# Mutating a minibinder against a Nostocales aspartic protease

The target is a retroviral-like aspartic protease family protein from Nostocales, possibly just one domain of it.

Target sequence: MLRIYETEALVDTGAVRTVLPMSIALELGLRIRGQQIAQYANGNEESIGVTEPVIIELVGREITEATLVTGNIVLIGQTVLETLDLLVDCRNQRLLPNPEHPNYPVMRI

Starting binder: MSARVHIYEVDLQEVTEEEFAALFRFLLENRGRRAGVHLELDGEPVRFRSAEEMLEFLRRARAAQ

Structure prediction before any mutation:
Amino acid sequence: MLRIYETEALVDTGAVRTVLPMSIALELGLRIRGQQIAQYANGNEESIGVTEPVIIELVGREITEATLVTGNIVLIGQTVLETLDLLVDCRNQRLLPNPEHPNYPVMRI
Amino acid sequence: MSARVHIYEVDLQEVTEEEFAALFRFLLENRGRRAGVHLELDGEPVRFRSAEEMLEFLRRARAAQ
Repeated sequence: MLRIYETEALVDTGAVRTVLPMSIALELGLRIRGQQIAQYANGNEESIGVTEPVIIELVGREITEATLVTGNIVLIGQTVLETLDLLVDCRNQRLLPNPEHPNYPVMRI
Repeated sequence: MSARVHIYEVDLQEVTEEEFAALFRFLLENRGRRAGVHLELDGEPVRFRSAEEMLEFLRRARAAQ
């Protein structure tokens, strides 16, 4: 089975992990493979599901990542941006390949 | 800010060759033929420049099971 979901995602450089709402996880038929305890700013704790790995395509580049299931919108976190070597162009409100390596991603380890 | 994203679920043991080839065509349409398709599958980076390479990979992955 191949399932594809297309959406506008919020790019959130303050987040580490990519987040999917439960509704999208259900539409993709994603299985929950783990749990993460998350603590919110108000001190509340919640167990958040972690999906099986999915393929995320962004600006013509692909990454496989397990995501957190919570919230109401798709958030793209730093792990995706760093792995795909994408920079935020705040002036033009877009993501760009790192100009030092425009034709291939480079991840610093 | 916002960005257009596609999210895919694929099971290499259950995906049909037709479905897997459709994924390649979709990804290639978003970037042009010269770039090819780069994926990370089962923790390993893979690169395909044609549908033939992609289907050969799928057949080998299934044979390894």

All structures and binding outcomes here were computed, and none was measured in the lab.

## Mutant 1: E9R

The way I see it, E9R was a predicted gain for binding. Glu9, on the binder's first strand, had sat close to the target's like-charged Glu52. Arginine turned that repulsion into a salt bridge, kept the backbone hydrogen bond to the target's Arg3, and added packing on its Met1 and Gly29. That apparently outweighed having the target's positive Arg31 nearby. This mutant became the template, the design on which further mutations were made.

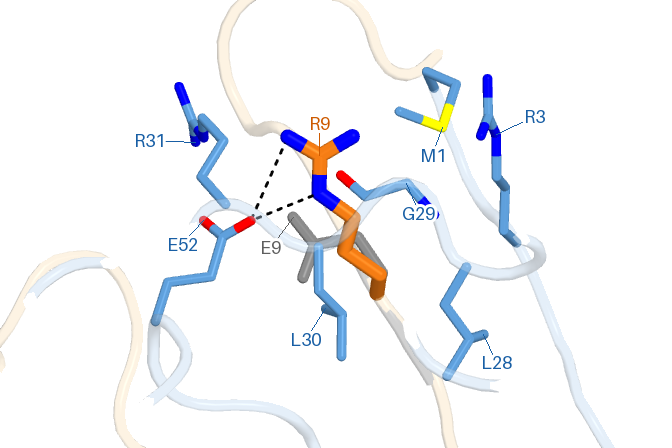
E9R near the target's Arg3, Arg31 and Glu52, with the old side chain gray, the new one orange and target residues blue. These views use one predicted model apiece and draw its polar contacts as dashes; the text counts only contacts that most of the models share.

## Mutant 2: M1P and N30R

Here's what M1P and N30R did to this binder: they lowered its predicted affinity. At the binder's tip, Pro1 kept the backbone hydrogen bond to the target's Val11 but traded contact with Arg94 and Leu95 for Val88. On the first helix, Arg30 leaned on the target's Glu57, without a salt bridge, where asparagine had made no lasting contact. Neither mutation could be blamed individually, and the template stood.

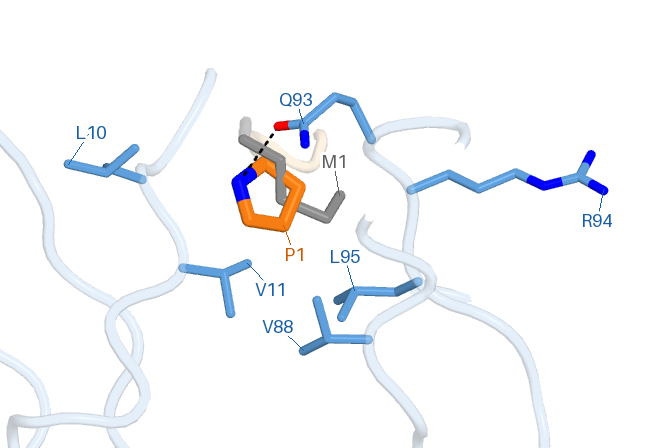
M1P beside the target's Val11, Val88, Arg94 and Leu95.

## Mutant 3: E19I

With E19I in place, the modelled binder appeared to fall far short of the template. Glu19, on the first helix, had rested against the target's Leu2. A greasy side chain might seem a natural partner for leucine, but the mutant could not be placed reliably on the target, leaving no contacts to explain the loss. Glu19 stayed.

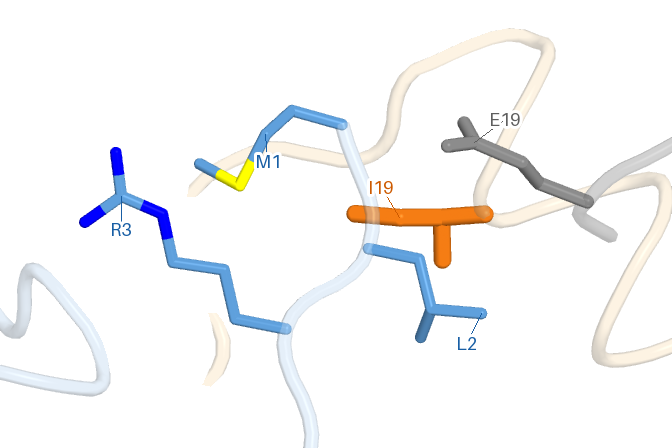
E19I, laid onto the earlier design's pose, near the target's Met1, Leu2 and Arg3.

## Mutant 4: S2T

I read S2T as a non-event for predicted binding. The binder's Ser2 had only grazed the target's Glu8 and Ala9. Threonine, which suits strands well, hydrogen-bonded to Glu8 and packed against Ala9, but the added contacts brought no clear benefit. The template kept its serine.

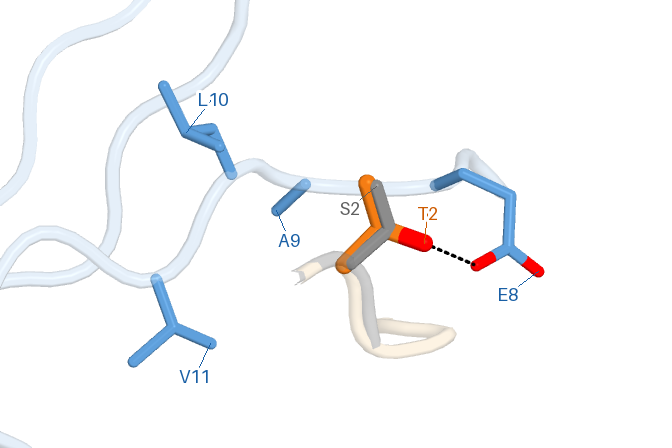
S2T alongside the target's Glu8, Ala9 and Leu10.

## Mutant 5: S2T, N30R and R31S

Together, S2T, N30R and R31S raised the predicted affinity. Thr2 again lay against the target's Ala9, and this time Arg30 formed a salt bridge with the target's Glu57. The binder's Arg31 had held no stable contact in the template, and the serine replacing it just brushed the target's Gly60. Elsewhere, the binder's Glu19 gained a hydrogen bond to the backbone of the target's Leu2.

Removing a positive neighbor may have helped Arg30 settle, though R31S was never tested alone. All three mutations entered the template.

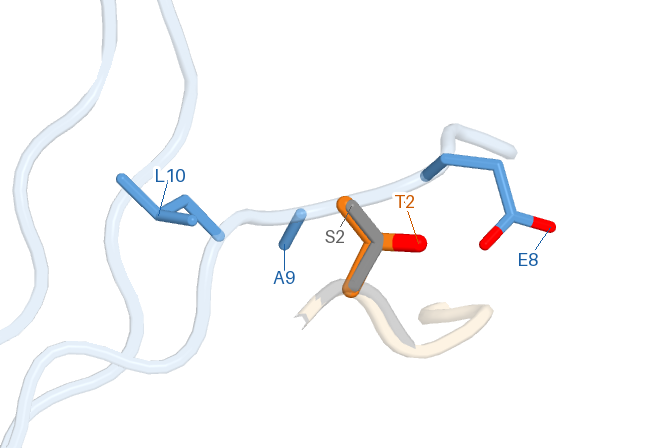
S2T next to the target's Glu8, Ala9 and Leu10.

## Mutant 6: T2A and R9L

Carrying T2A and R9L, the binder was predicted to underperform the template. Ala2 made only glancing contact with the target's Ala9, where threonine had packed. Leu9 kept the backbone bond to the target's Arg3 and still lay on Leu30, but it could not form the salt bridge with Glu52. Either loss could have mattered, and both mutations were dropped.

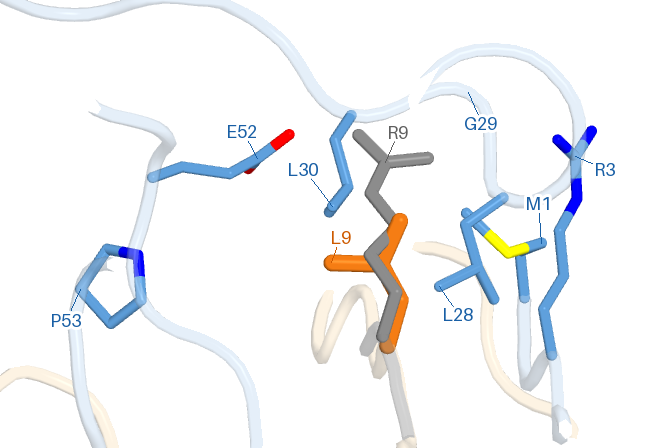
R9L among the target's Arg3, Leu30 and Glu52.

## Mutant 7: A3D and R34E

To my eye, A3D with R34E was a large loss for predicted binding. Asp3 kept its backbone bond to the target's Ala9 but pressed a charge against the hydrophobic Leu58 and Leu95, a setting better suited to alanine. In a binder loop, reversing the charge of Arg34 broke its salt bridge with the target's Glu62. Both changes looked costly, and neither was kept.

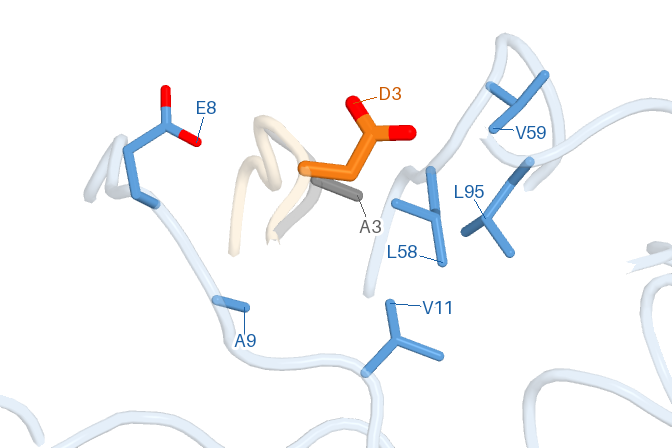
A3D facing the target's Ala9, Leu58 and Leu95.

## Mutant 8: Y8I, R9Y and L23Y

Here's what Y8I, R9Y and L23Y did: they lowered the computed affinity. The smaller Ile8 still touched the target's Ile4 and Ile55 but no longer reached Leu2. Tyr9 offered the target's Glu52 a neutral hydrogen bond in place of a salt bridge. On the first helix, Tyr23 kept leucine's contact with the target's Leu2 and added Ile55. That extra packing apparently could not offset the losses, so the template was unchanged.

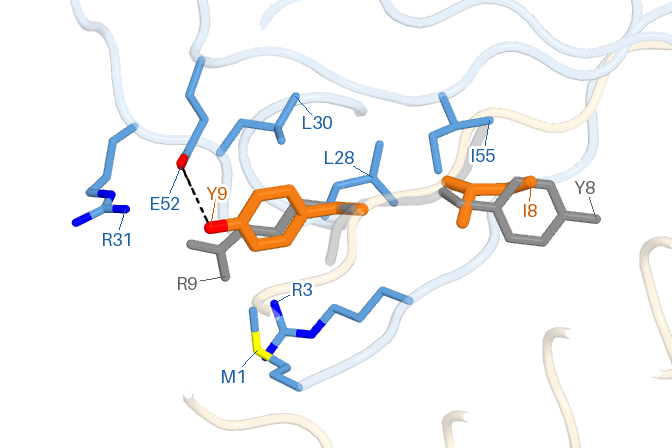
R9Y and Y8I with the target's Leu30, Glu52 and Ile55.

## Mutant 9: V15F and S31Q

With V15F and S31Q in place, the binder appeared far weaker than the template in the prediction. Val15, in a loop, had nestled against the target's Met1, while Ser31 had skimmed its Gly60. Both replacements were bulkier, so crowding was possible, but the mutant gave no trustworthy binding geometry to check. It was set aside.

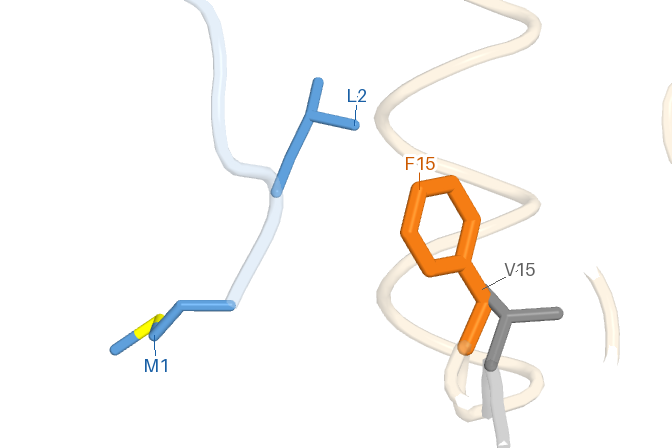
V15F near the target's Met1 and Leu2.

## Mutant 10: D11N and R34I

The way I see it, D11N plus R34I was a heavy loss for predicted binding. The binder's Asp11 had only lightly touched the target's Met1 and Arg31, and asparagine held no lasting contact. Ile34 gave up the salt bridge to the target's Glu62 and gained nothing in return. As in mutant 7, losing Arg34 coincided with a steep drop, though again in company. Both mutations were discarded.

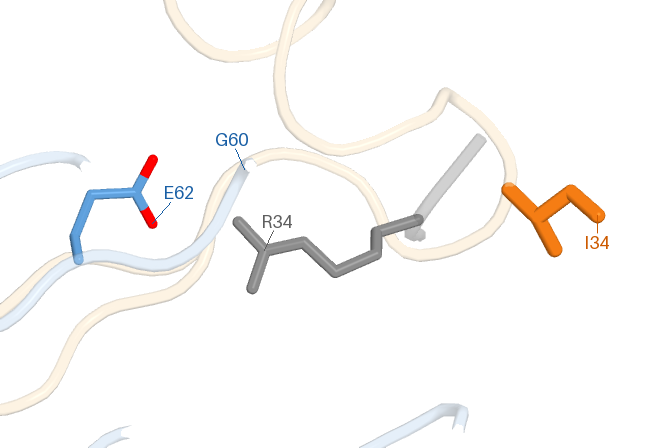
R34I near the target's Gly60 and Glu62.

## Mutant 11: E19M

On its own, E19M sharply lowered the predicted affinity. In this template, Glu19 touched the target's Met1 and Leu2 and hydrogen-bonded to the Leu2 backbone. Methionine kept only the packing on Leu2. With isoleucine also faring badly, this position seemed to need more than hydrophobic contact, and it remained glutamate.

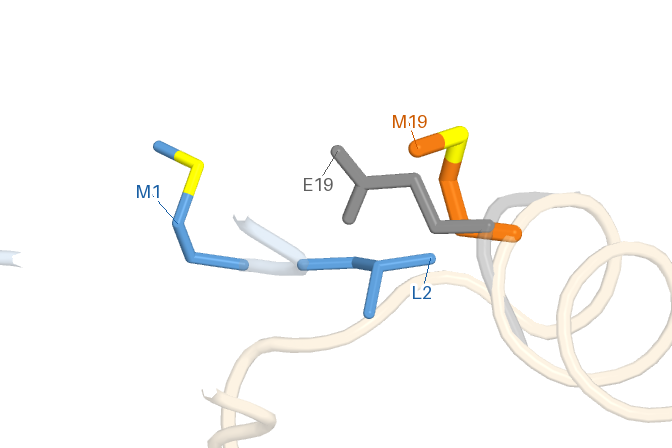
E19M beside the target's Met1 and Leu2.

## Mutant 12: E19Q and L39F

Bearing E19Q and L39F, the modelled binder trailed the template by a wide margin. Glutamine has nearly glutamate's shape but no charge, and it lost both the contact with the target's Met1 and the hydrogen bond to Leu2. On the second strand, Phe39 sat on the target's Ile55 just as leucine had. I suspected position 19, although the larger ring could have contributed. Neither mutation went forward.

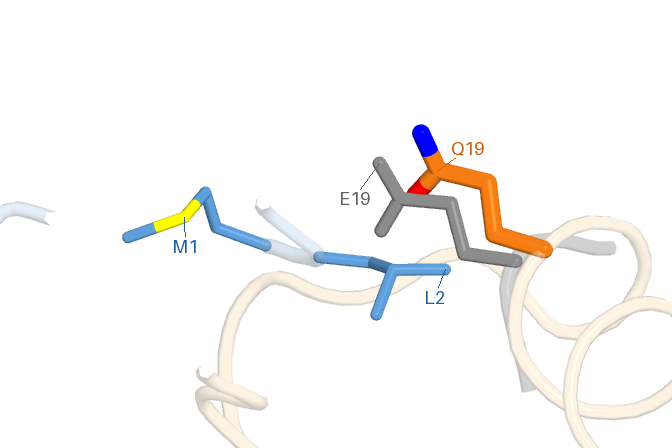
E19Q beside the target's Met1 and Leu2.

## Mutant 13: R9E and R30N

I count R9E with R30N as a major loss for predicted binding. These reversions removed the arginines that paired with the target's Glu52 and Glu57, and no dependable model of the complex emerged. Losing both salt bridges, and restoring an acid near Glu52, was a plausible cause. The template retained both arginines.

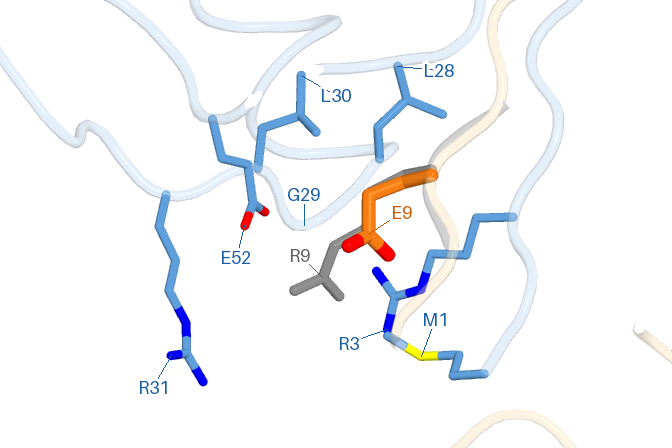
R9E near the target's Arg3, Arg31 and Glu52.

## Mutant 14: E19D

Here's what E19D did to this binder: it lowered the predicted affinity. Aspartate, one carbon shorter, still touched the target's Leu2 but lost Met1 and the hydrogen bond to the Leu2 backbone. The drop was milder than with the uncharged replacements, suggesting that both negative charge and reach mattered here. Glu19 stayed.

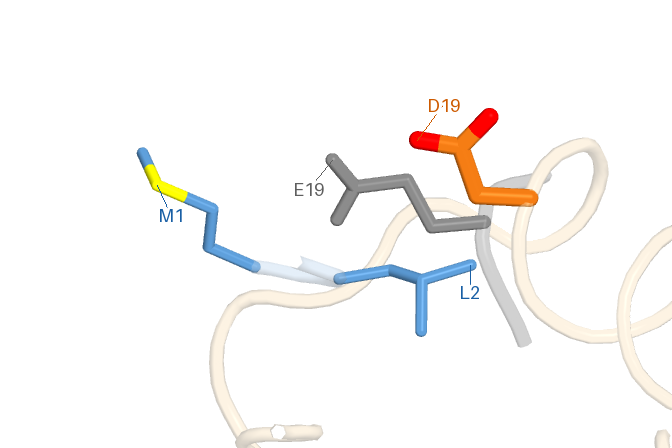
E19D beside the target's Met1 and Leu2.

## Mutant 15: L23I and E40D

With L23I and E40D in place, the binder was predicted to lag far behind the template. Ile23 still met the target's Leu2, but the binder's Tyr8 lost its own contact there, and Val15 left the target's Met1. On the second strand, Glu40 had packed against the target's Thr64 and made a backbone hydrogen bond to it, whereas Asp40 hardly reached it. These conservative swaps seemed to loosen two separate areas, and both were dropped.

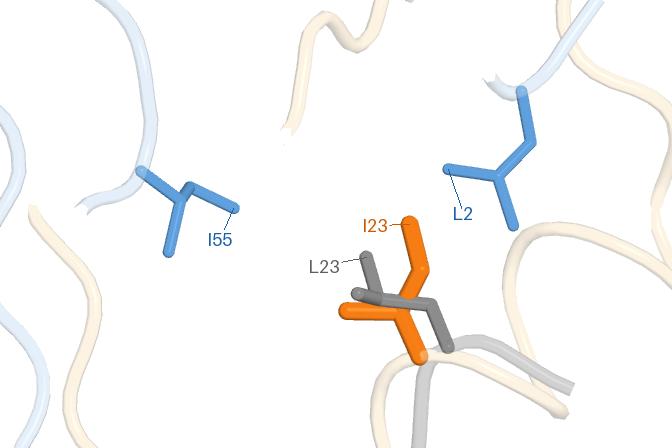
L23I near the target's Leu2 and Ile55.

## Mutant 16: V37I and H38N

As I see it, V37I with H38N was a gain for predicted binding. Both sat on the binder's second strand. Val37 had only brushed the target's Glu62, and the larger isoleucine packed against it. Asn38 preserved the backbone hydrogen bond that histidine had made to the same residue. A snugger fit at position 37 was the visible difference, but the credit belonged to the pair, and both joined the template.

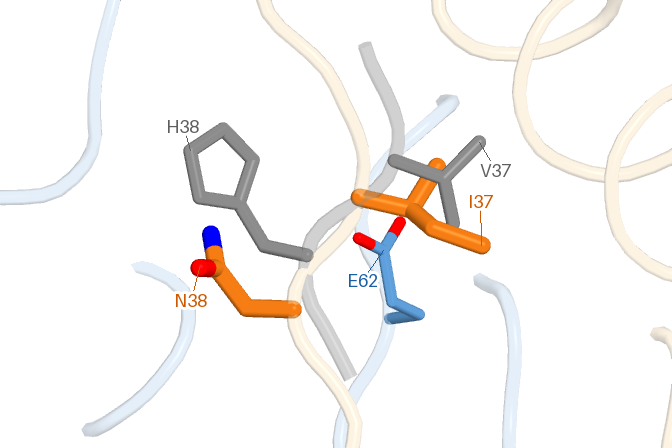
H38N and V37I next to the target's Glu62.

## Mutant 17: M1P and A61L

Together, M1P and A61L raised the computed affinity. As in mutant 2, Pro1 held on to the target's Val11 and Gln93 and exchanged Arg94 and Leu95 for Val88. Position 61, on the second helix, had no stable target contact as either alanine or leucine. Elsewhere, the binder's Thr2 reached the target's Leu10, and Arg9 gained a hydrogen bond to the backbone of the target's Gly29.

Leucine might have steadied the binder's fold, but the contacts did not settle why proline fared differently this time. Both mutations were carried forward.

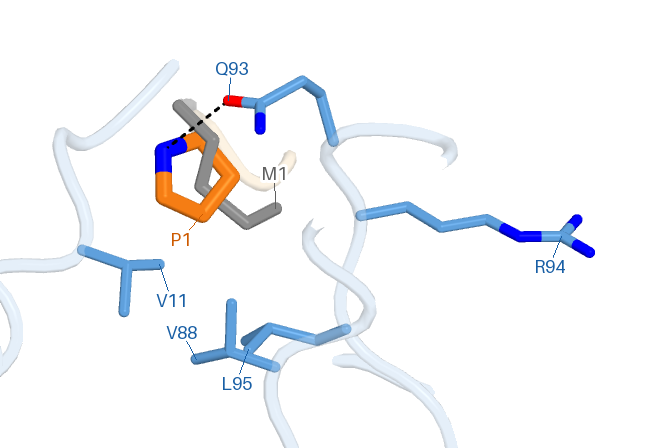
M1P beside the target's Val11, Val88 and Gln93.

## Mutant 18: R33G

With R33G in place, the binder appeared to match the template in predicted binding. Neither arginine nor glycine at this loop position made lasting contact with the target, which probably explained why so drastic a swap mattered so little. The template kept Arg33.

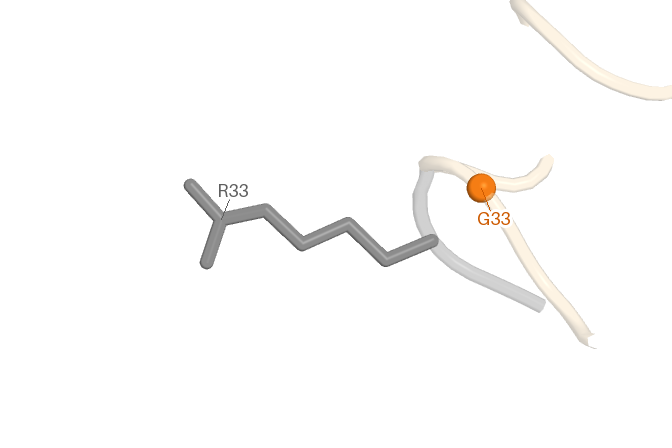
R33G, with no target residue close enough to be drawn.

## Mutant 19: Y8W

The way I see it, Y8W was a predicted gain for binding. Tryptophan kept tyrosine's backbone bond to the target's Ile55 and its packing on Leu2, Ile4 and Ile55, and the broader ring probably covered this hydrophobic patch better. Around it, the binder's His6, Val10 and Glu14 gained contact with the target's Ile4, Leu2 and Met1, respectively, while Glu19 lost Met1 and Phe26 lost Ile4. The mutation was kept.

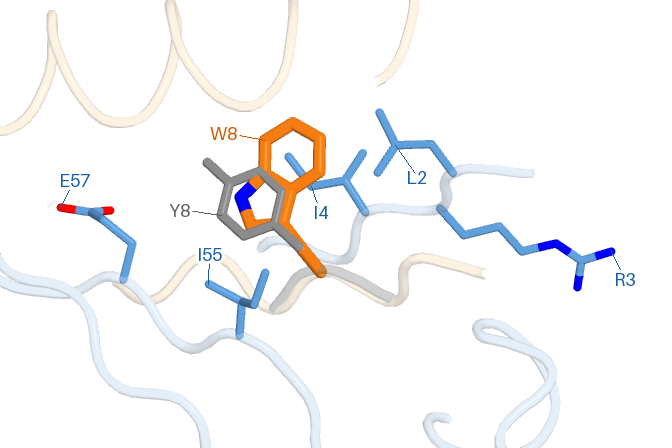
Y8W against the target's Leu2, Ile4 and Ile55.

## What the predictions favor

Mutant 19 was the best design overall, predicted to bind far better than the starting binder and with a confidently modelled interface. It carried M1P, S2T, Y8W, E9R, N30R, R31S, V37I, H38N and A61L.

Final binder: PTARVHIWRVDLQEVTEEEFAALFRFLLERSGRRAGINLELDGEPVRFRSAEEMLEFLRRLRAAQ

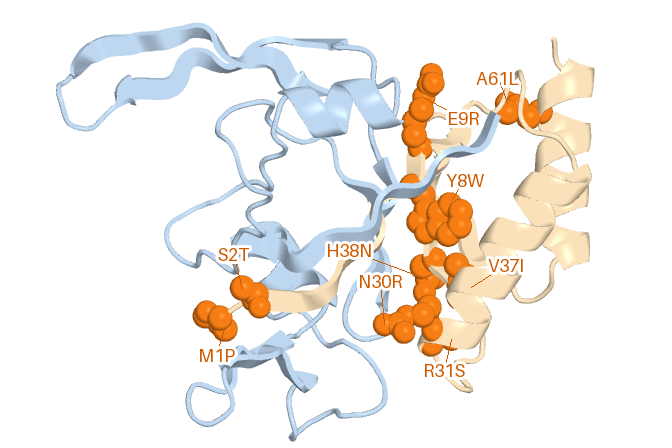
The final complex, with the target pale blue, the binder pale orange and side chains that differ from the start as orange spheres.

The predictions favored a binder whose first strand paired, backbone to backbone, with the target's Met1 to Val11 and with Ile55 and Glu57. Hydrophobic side chains suited the patches along this strand: a large aromatic at binder position 8 over the target's Leu2, Ile4 and Ile55, with Ala3, Val5 and Ile7 against the target's Leu95, Leu58 and Leu28, respectively.

The target's glutamates called for positive partners. Arginine at binder position 9 paired with Glu52, the best-isolated case, while Arg30 met Glu57, Arg34 met Glu62, and the untested Arg4 met Glu6 and Glu8. Binder position 19, beside the target's Leu2, preferred glutamate to every alternative tried. On the second strand, the favored design had Ile37 against the target's Glu62, Leu39 on Ile55 and Glu40 on Thr64.

The clearest things to avoid were an acid at binder position 9 and an uncharged or shorter residue at 19. On the weaker evidence of combined mutations, the predictions also argued against a charge at position 3, extra bulk at 15, a shorter side chain at 40, and giving up Arg34.